# Fitting a helical minibinder to a glucose-subfamily IIA protein

A protein surface that mixes oily side chains with charged and polar ones sets a binder two tasks. It must cover the nonpolar groups closely, and it must leave the polar groups either a partner or access to water. The surface here belongs to the IIA component of a glucose-subfamily phosphotransferase system (PTS) from Bacillota, and the binder has 68 residues.

Target sequence: MGLFGKKINLVAPMTGEIIDITEVEDITFAQKFLGDGVAIRPTEGLVVAPADGEVMQVFHTKHAIGLNIKGVELLIHIGMNTVELKGEGFEVFVEQGQKVKAGDKLVKVDLDLLKEKGYPIETPVVVTNMDDIKSLSKQSGNVTAGSDEIMEIKK

Starting binder: QNYSSQDVSKILMQILKEAKSLEEAKERADKLWEEIKKMESPDLEYIMFVIRKALKAILLELERRLAQ

Co-folded model of the target and the binder:
Amino acid sequence: MGLFGKKINLVAPMTGEIIDITEVEDITFAQKFLGDGVAIRPTEGLVVAPADGEVMQVFHTKHAIGLNIKGVELLIHIGMNTVELKGEGFEVFVEQGQKVKAGDKLVKVDLDLLKEKGYPIETPVVVTNMDDIKSLSKQSGNVTAGSDEIMEIKK
Amino acid sequence: QNYSSQDVSKILMQILKEAKSLEEAKERADKLWEEIKKMESPDLEYIMFVIRKALKAILLELERRLAQ
């Protein structure tokens, strides 16, 4: 709005390694059909809120959560093809419309179950309303959930 | 009869690659949408989300490619 614009910083929703979104297996994400962002290759199954915001949607299959963070629409899609699990291996701690603070528990996924059943664990974290976004900068490397920055967004 | 989110993504990709006009692309997307709406699957909610978010971006990219 003003000279410097509004900055929104996202911390890691999962502990793991940041992966370039174009390197994930699912073309829906790799081709940026749903938007731009990063993926995380997680080492722990806890998913936390990456910023203060509101839960826009919890899908019935529990594999993904949509958030509104000051007008940024964010999708966290846990693993690849995991909609097929129909909720098996997922525990949700929030509901649609719930306000959350950075670090609040959202979902816990059983990563061992995903690996056993052959589902990739790489987890897209993408902004789904890029038309409303002026710029997006991305971090790399290993991150700790609720602590390390993964993206900075300017509207 | 039941589409996965990856099936939908592949169809949208085929539309982007094959359509000779925006009108053709919209027509094929509409047919896909009508088929998806008939599904009785827990996946339907997520798949409809994918279509809503992706279609605008795909049509814009197709328009860009056709203008070359």

However reasonable they look, all the structures and binding effects here are computed, not measured. Each step makes one edit to the parent sequence, meaning the best binder so far, and is judged against it. Only improvements are carried forward.

## The faces of helices 1 and 3

Is there any binding benefit from S5F, in helix 1? None: it is a predicted liability. The binder's Ser5 only grazes target Thr28, whereas Phe5 lies against target Asp26. The binder's Gln6 loses its own packing on Asp26, and its Ser9 stops packing on Thr28. New contacts with target Ile27 and Phe33 do not compensate, which suggests that the bulky ring shifts the helix into a poorer fit.

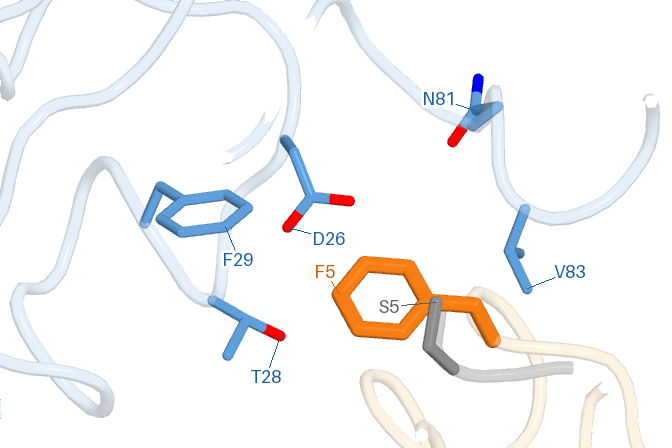
S5F near target Asp26, Thr28 and Asn81, with the old side chain gray, the new one orange and target residues blue. These views use one predicted model apiece and draw its polar contacts as dashes; the discussion ignores those that don't recur across predictions.

Is K53A, in helix 3, predicted to strengthen or weaken binding? It is predicted to weaken it. The binder's Lys53 rests against target Leu34 and Thr128 and forms a salt bridge with target Glu73. Alanine scarcely reaches target Phe33 and Leu34. Packing and charge disappear together, so this step alone cannot say which matters more.

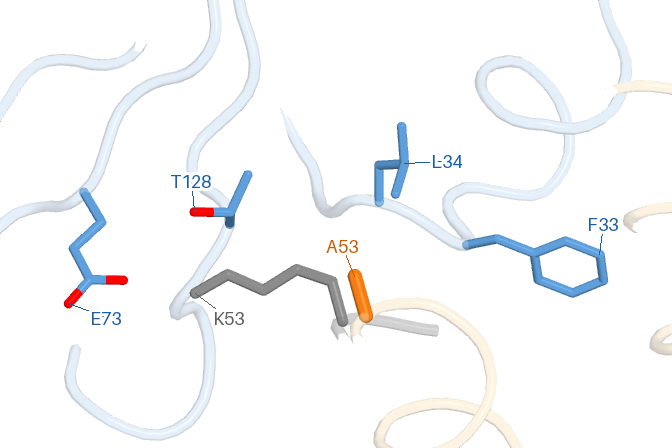
K53A with target Phe33, Leu34, Glu73 and Thr128.

Does the K10L variant bind more poorly than the parent sequence? No, predicted binding is comparable. In helix 1, Lys10 only brushes target Ile27, while leucine settles against it, and the binder's Pro42 gains a contact with target His60. The new nonpolar pairing may be too exposed to be worth much.

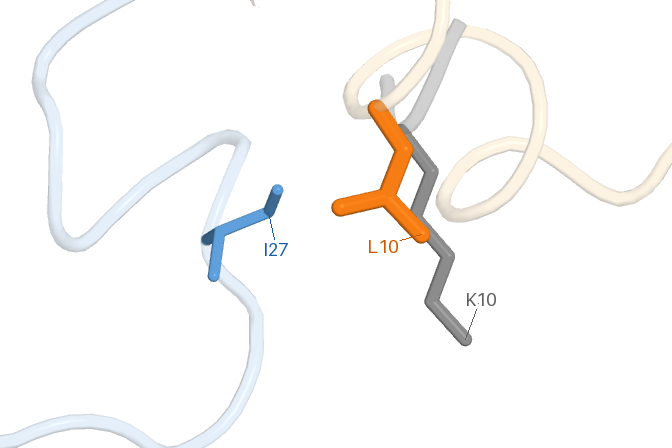
K10L beside target Ile27.

Is the effect of V50S on affinity enhancing, neutral or detrimental? It is predicted to be severely detrimental. Val50, in helix 3, sits against target Leu34. The serine variant cannot be placed reliably on the target, so its contacts are unknown. A likely cause is that a small hydroxyl side chain both gives up nonpolar packing and is costly to shield from water.

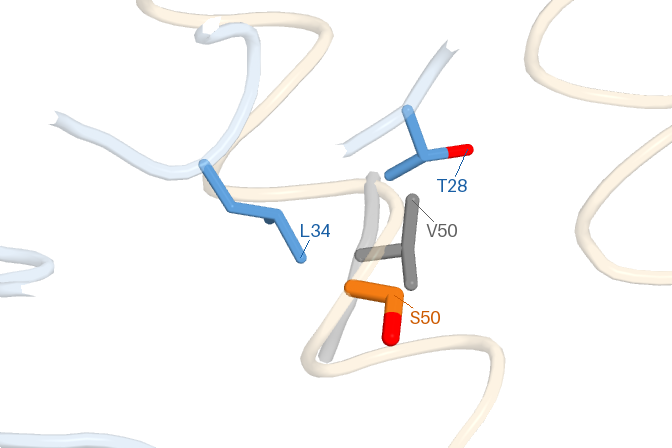
V50S laid onto the parent's pose, with target Thr28 and Leu34.

## The loop and the length of helix 3

Does P42M, in the loop before helix 3, bring any binding benefit? No benefit is predicted, and no harm. The binder's Pro42 touches target Lys86, and methionine keeps that contact while extending to target His60 and Thr61. Touching more of a polar edge may gain only about as much as it costs to restrain a flexible side chain.

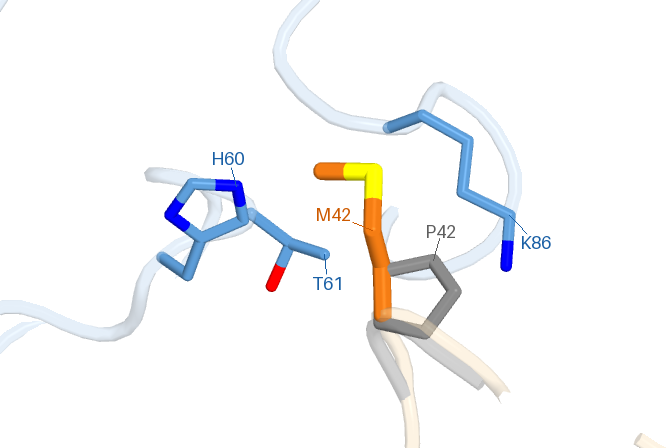
P42M with target His60, Thr61 and Lys86.

Should Y46N be expected to strengthen or weaken binding? The prediction is weaker binding. Tyr46, in helix 3, nestles among target Phe59, His63 and His77 and hydrogen-bonds to His77. Of these contacts, asparagine keeps only Phe59, and the binder's Pro42 also leaves target Lys86. Gains at target Ile27 and Thr128 apparently cannot replace a large ring among other rings.

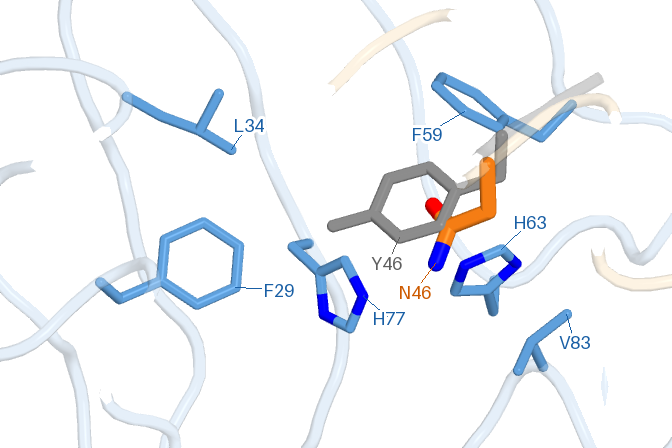
Y46N among target Phe29, Leu34, Phe59, His63, His77 and Val83.

Is it true that the E45D variant binds more poorly than the parent sequence? No, it is predicted to bind more strongly, and it becomes the parent sequence. Glu45, early in helix 3, packs against target Phe59 and His60 and hydrogen-bonds to target Gln57, His60 and the His60 backbone. Aspartate, one carbon shorter, keeps only the Phe59 packing and the backbone bond. The contacts alone do not explain the gain, though a shorter side chain may give up less freedom in making that bond.

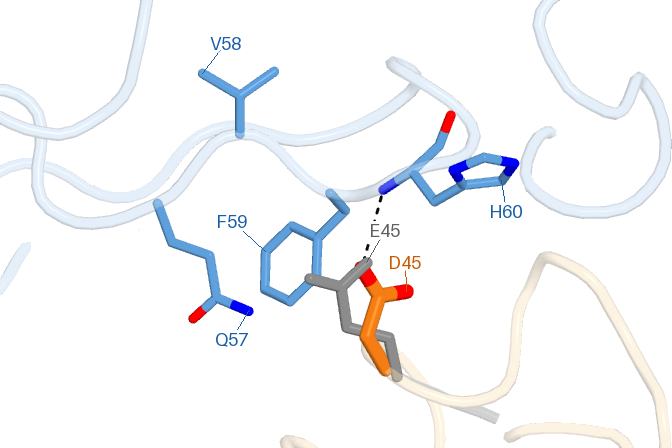
E45D with target Gln57, Val58, Phe59 and His60.

How should L60A be classed: enhancing, neutral or detrimental? Its computed effect is neutral. Leu60, farther along helix 3, only skims target Asp131, and alanine makes no lasting contact. Elsewhere, helix 1 loses some packing while other contacts form, including a salt bridge from binder Asp43 to target Lys86. The leucine seems to contribute little.

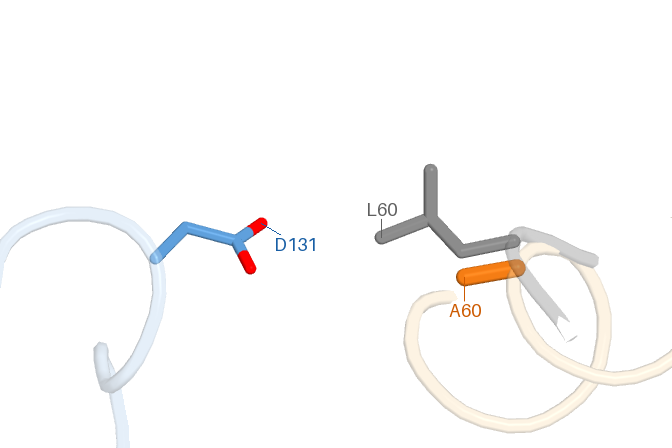
L60A beside target Asp131.

## Around target Phe33 and Phe59

Is anything gained in binding from A54E? Nothing: it is predicted to be a major liability. Ala54, in helix 3, sets its methyl group against target Phe33, and with glutamate no dependable bound arrangement emerges. Probably the longer side chain lacks room, and its charge would be poorly accommodated beside a nonpolar ring.

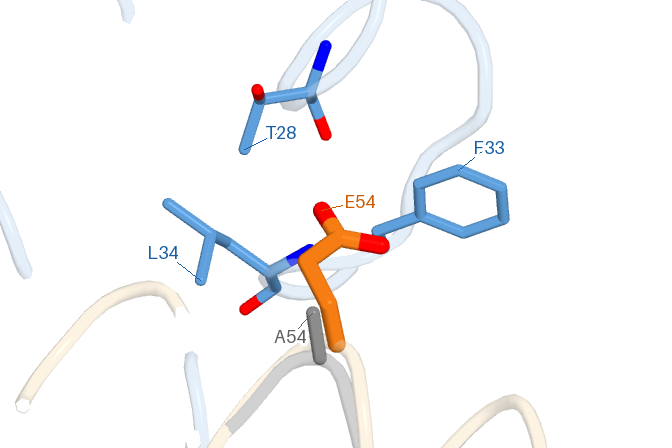
A54E laid onto the parent's pose, with target Thr28, Phe33 and Leu34.

Does S9A strengthen or weaken binding? Neither; predicted binding stays about the same. In the current parent, Ser9 of helix 1 contacts target Ile27, Thr28 and Phe33 and hydrogen-bonds to Thr28. Alanine keeps only Phe33, and the bond from binder Tyr46 to target His77 also goes. Such hydrogen bonds may be worth little when water can take their place.

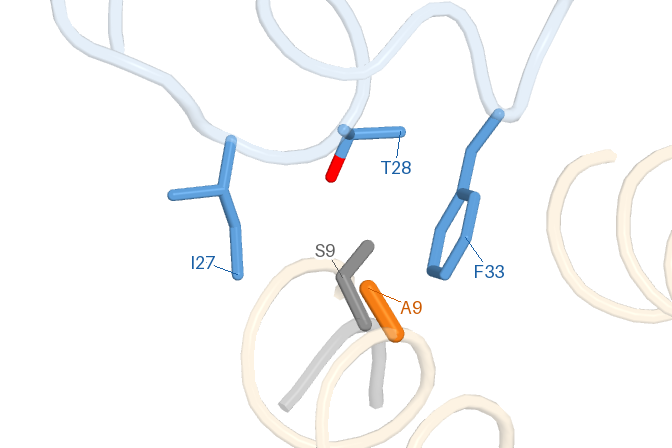
S9A with target Ile27, Thr28 and Phe33.

Would P42L make binding poorer than in the parent sequence? No, modelled binding is comparable. Like methionine, leucine at this loop position adds target His60 and Thr61 to proline's contact with Lys86. The binder's Asp45 also gains packing and a hydrogen bond with His60. Again, more contacts do not amount to a better prediction.

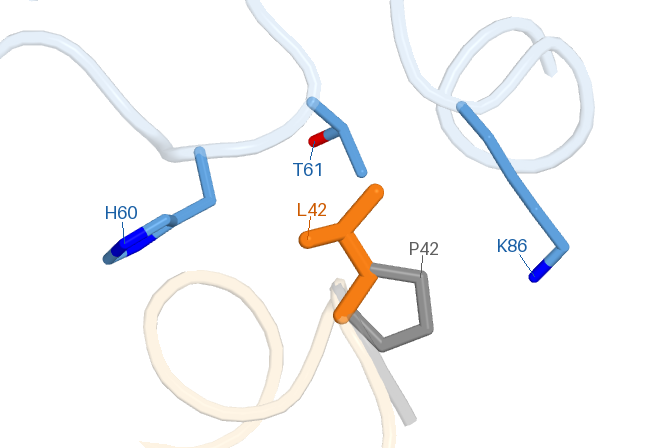
P42L with target His60, Thr61 and Lys86.

Is Y46F enhancing, neutral or detrimental for affinity? It is predicted to be neutral. Without the hydroxyl, the binder's ring cannot hydrogen-bond to target His77, but it still lies against that residue and target Phe59, trading target His63 for Leu75. The bond from binder Gln6 to target Asn81 is also lost. Read alongside Y46N, this suggests that the ring matters much more than its hydroxyl.

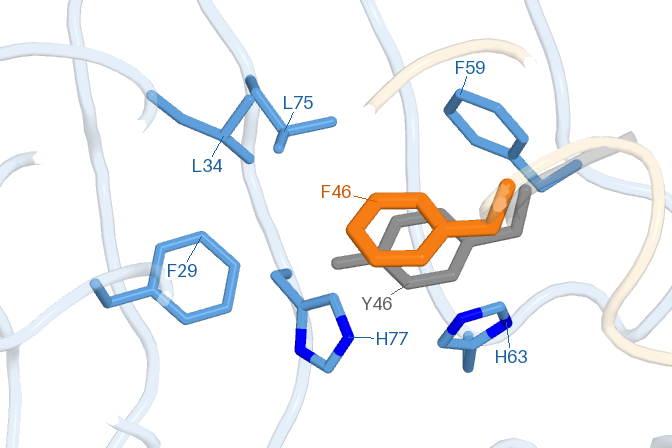
Y46F among target Phe29, Leu34, Phe59, His63, Leu75 and His77.

Is there any binding benefit from A54G? Yes, a predicted benefit, and the edit joins E45D in the parent sequence. Where the binder's Ala54 presses on target Phe33, glycine only grazes target Phe33 and Leu34. Binder Leu12 now reaches Phe33, although binder Ser9 leaves target Ile27 and binder Tyr46 loses its bond to target His77. Glycine usually costs a helix some stability, so the gain may come from letting the target ring settle closer. A shortage of space would also account for A54E.

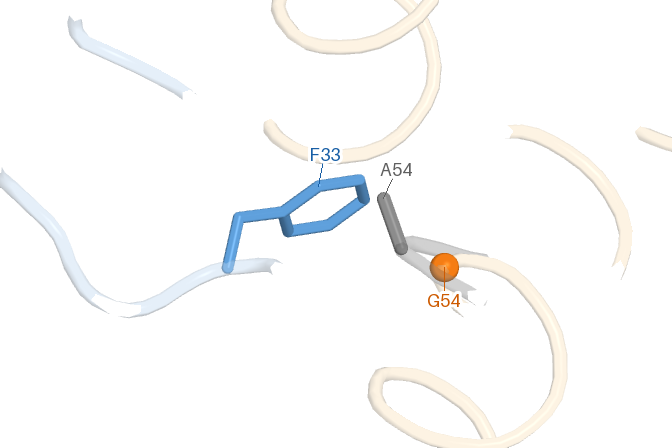
A54G beside target Phe33.

Is M13S predicted to strengthen or weaken binding? It is predicted to weaken it. Met13, in helix 1, spans target Gln31 and Phe33, and serine hardly reaches either. Binder Tyr46 regains its bond to target His77 and binder Lys53 its packing on target Leu34, but these apparently cannot offset losing a long, nonpolar cover for Phe33.

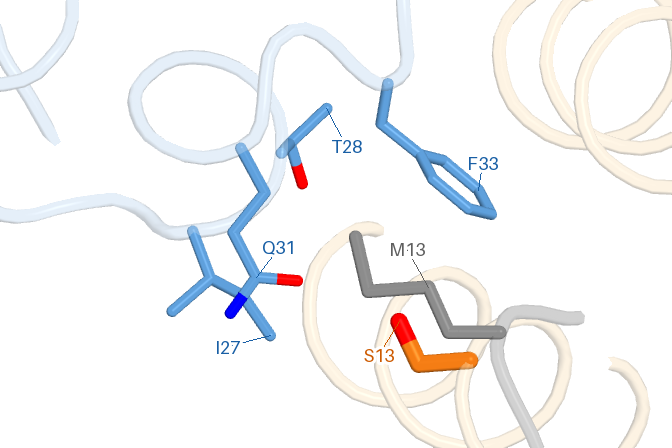
M13S with target Ile27, Thr28, Gln31 and Phe33.

## The flanks of the interface

Does the K53L variant bind less well than the parent sequence? No, computed binding is comparable. Here the binder's Lys53 forms a salt bridge with target Glu73, packs against target Thr128 and hydrogen-bonds to that threonine's side chain and backbone. Leucine gives up the polar bonds but packs against target Leu34 and Thr128, while some helix 1 contacts shift. Since alanine fares worse in an earlier parent, enough bulk to reach the target seems more important than the charge.

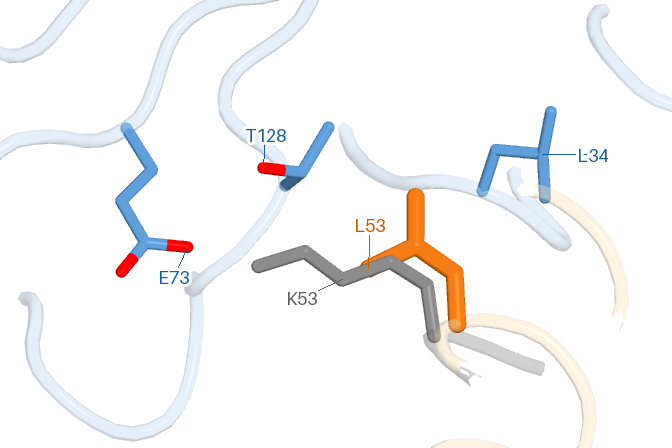
K53L with target Leu34, Glu73 and Thr128.

Which describes P42D: enhancing, neutral or detrimental? Neutral, by prediction. The loop's proline contact with target Lys86 becomes a salt bridge from aspartate. An exposed ion pair competes with water, which may be why this edit changes as little as the two nonpolar replacements do.

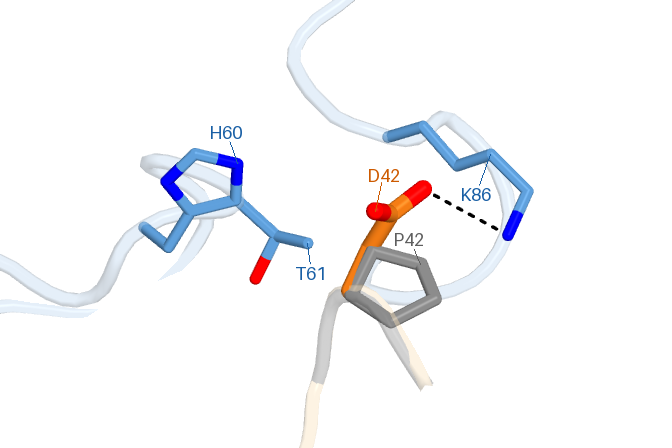
P42D with target His60, Thr61 and Lys86.

Does L12M offer any binding benefit? The prediction shows neither benefit nor harm. Leucine and methionine at this helix 1 position both rest on target Phe33. Binder Asp43 gains a salt bridge to target Lys86, while binder Ser9 and Val50 lose packing on target Phe33 and Leu34, respectively. The two similarly sized nonpolar side chains appear interchangeable.

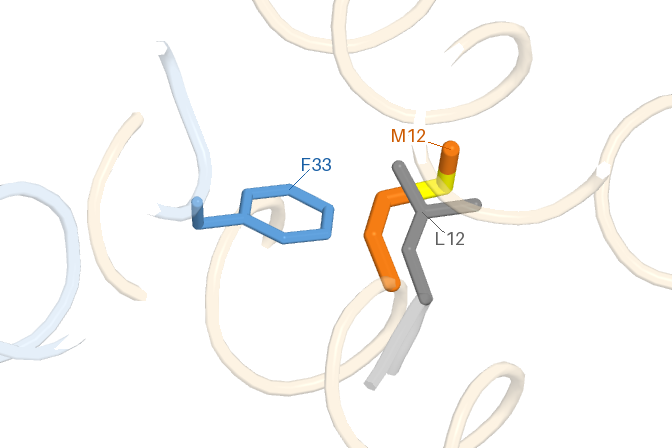
L12M beside target Phe33.

## The whole interface

The best design carries E45D and A54G. It is predicted to bind far better than the starting binder, and its interface is modelled with confidence.

Final binder: QNYSSQDVSKILMQILKEAKSLEEAKERADKLWEEIKKMESPDLDYIMFVIRKGLKAILLELERRLAQ

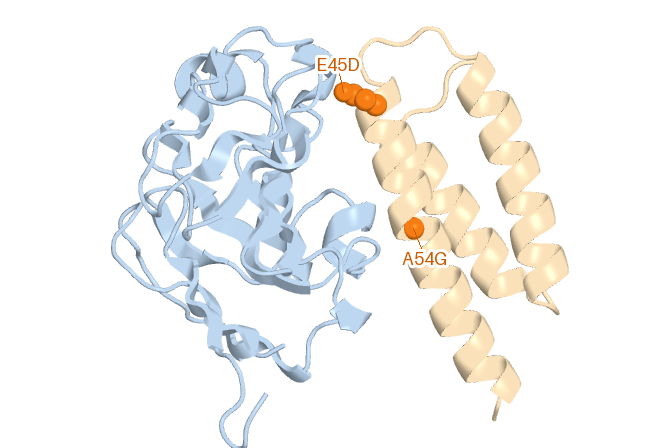
The final complex, with the target pale blue, the binder pale orange and the edits E45D and A54G as orange spheres.

The predictions favor a binder that covers the target's nonpolar groups without crowding them. On helix 3, that means an aromatic ring at position 46 against target Phe59 and His77, a nonpolar side chain such as valine at 50 against target Leu34, and one at 53 long enough to reach target Thr128, whether lysine or leucine. On helix 1, it means a long nonpolar side chain such as Met13 over target Phe33. Smaller is favored in two places: aspartate at binder position 45, bonded to the backbone of target His60, and glycine at 54, facing target Phe33.

The predictions disfavor small polar replacements at binder positions 13, 46 and especially 50, alanine at 53 and a bulky ring at 5, and they strongly disfavor glutamate at 54. Binder positions 9, 10, 12, 42 and 60 tolerate the edits tried, but extra packing or a new salt bridge among them brings no predicted gain.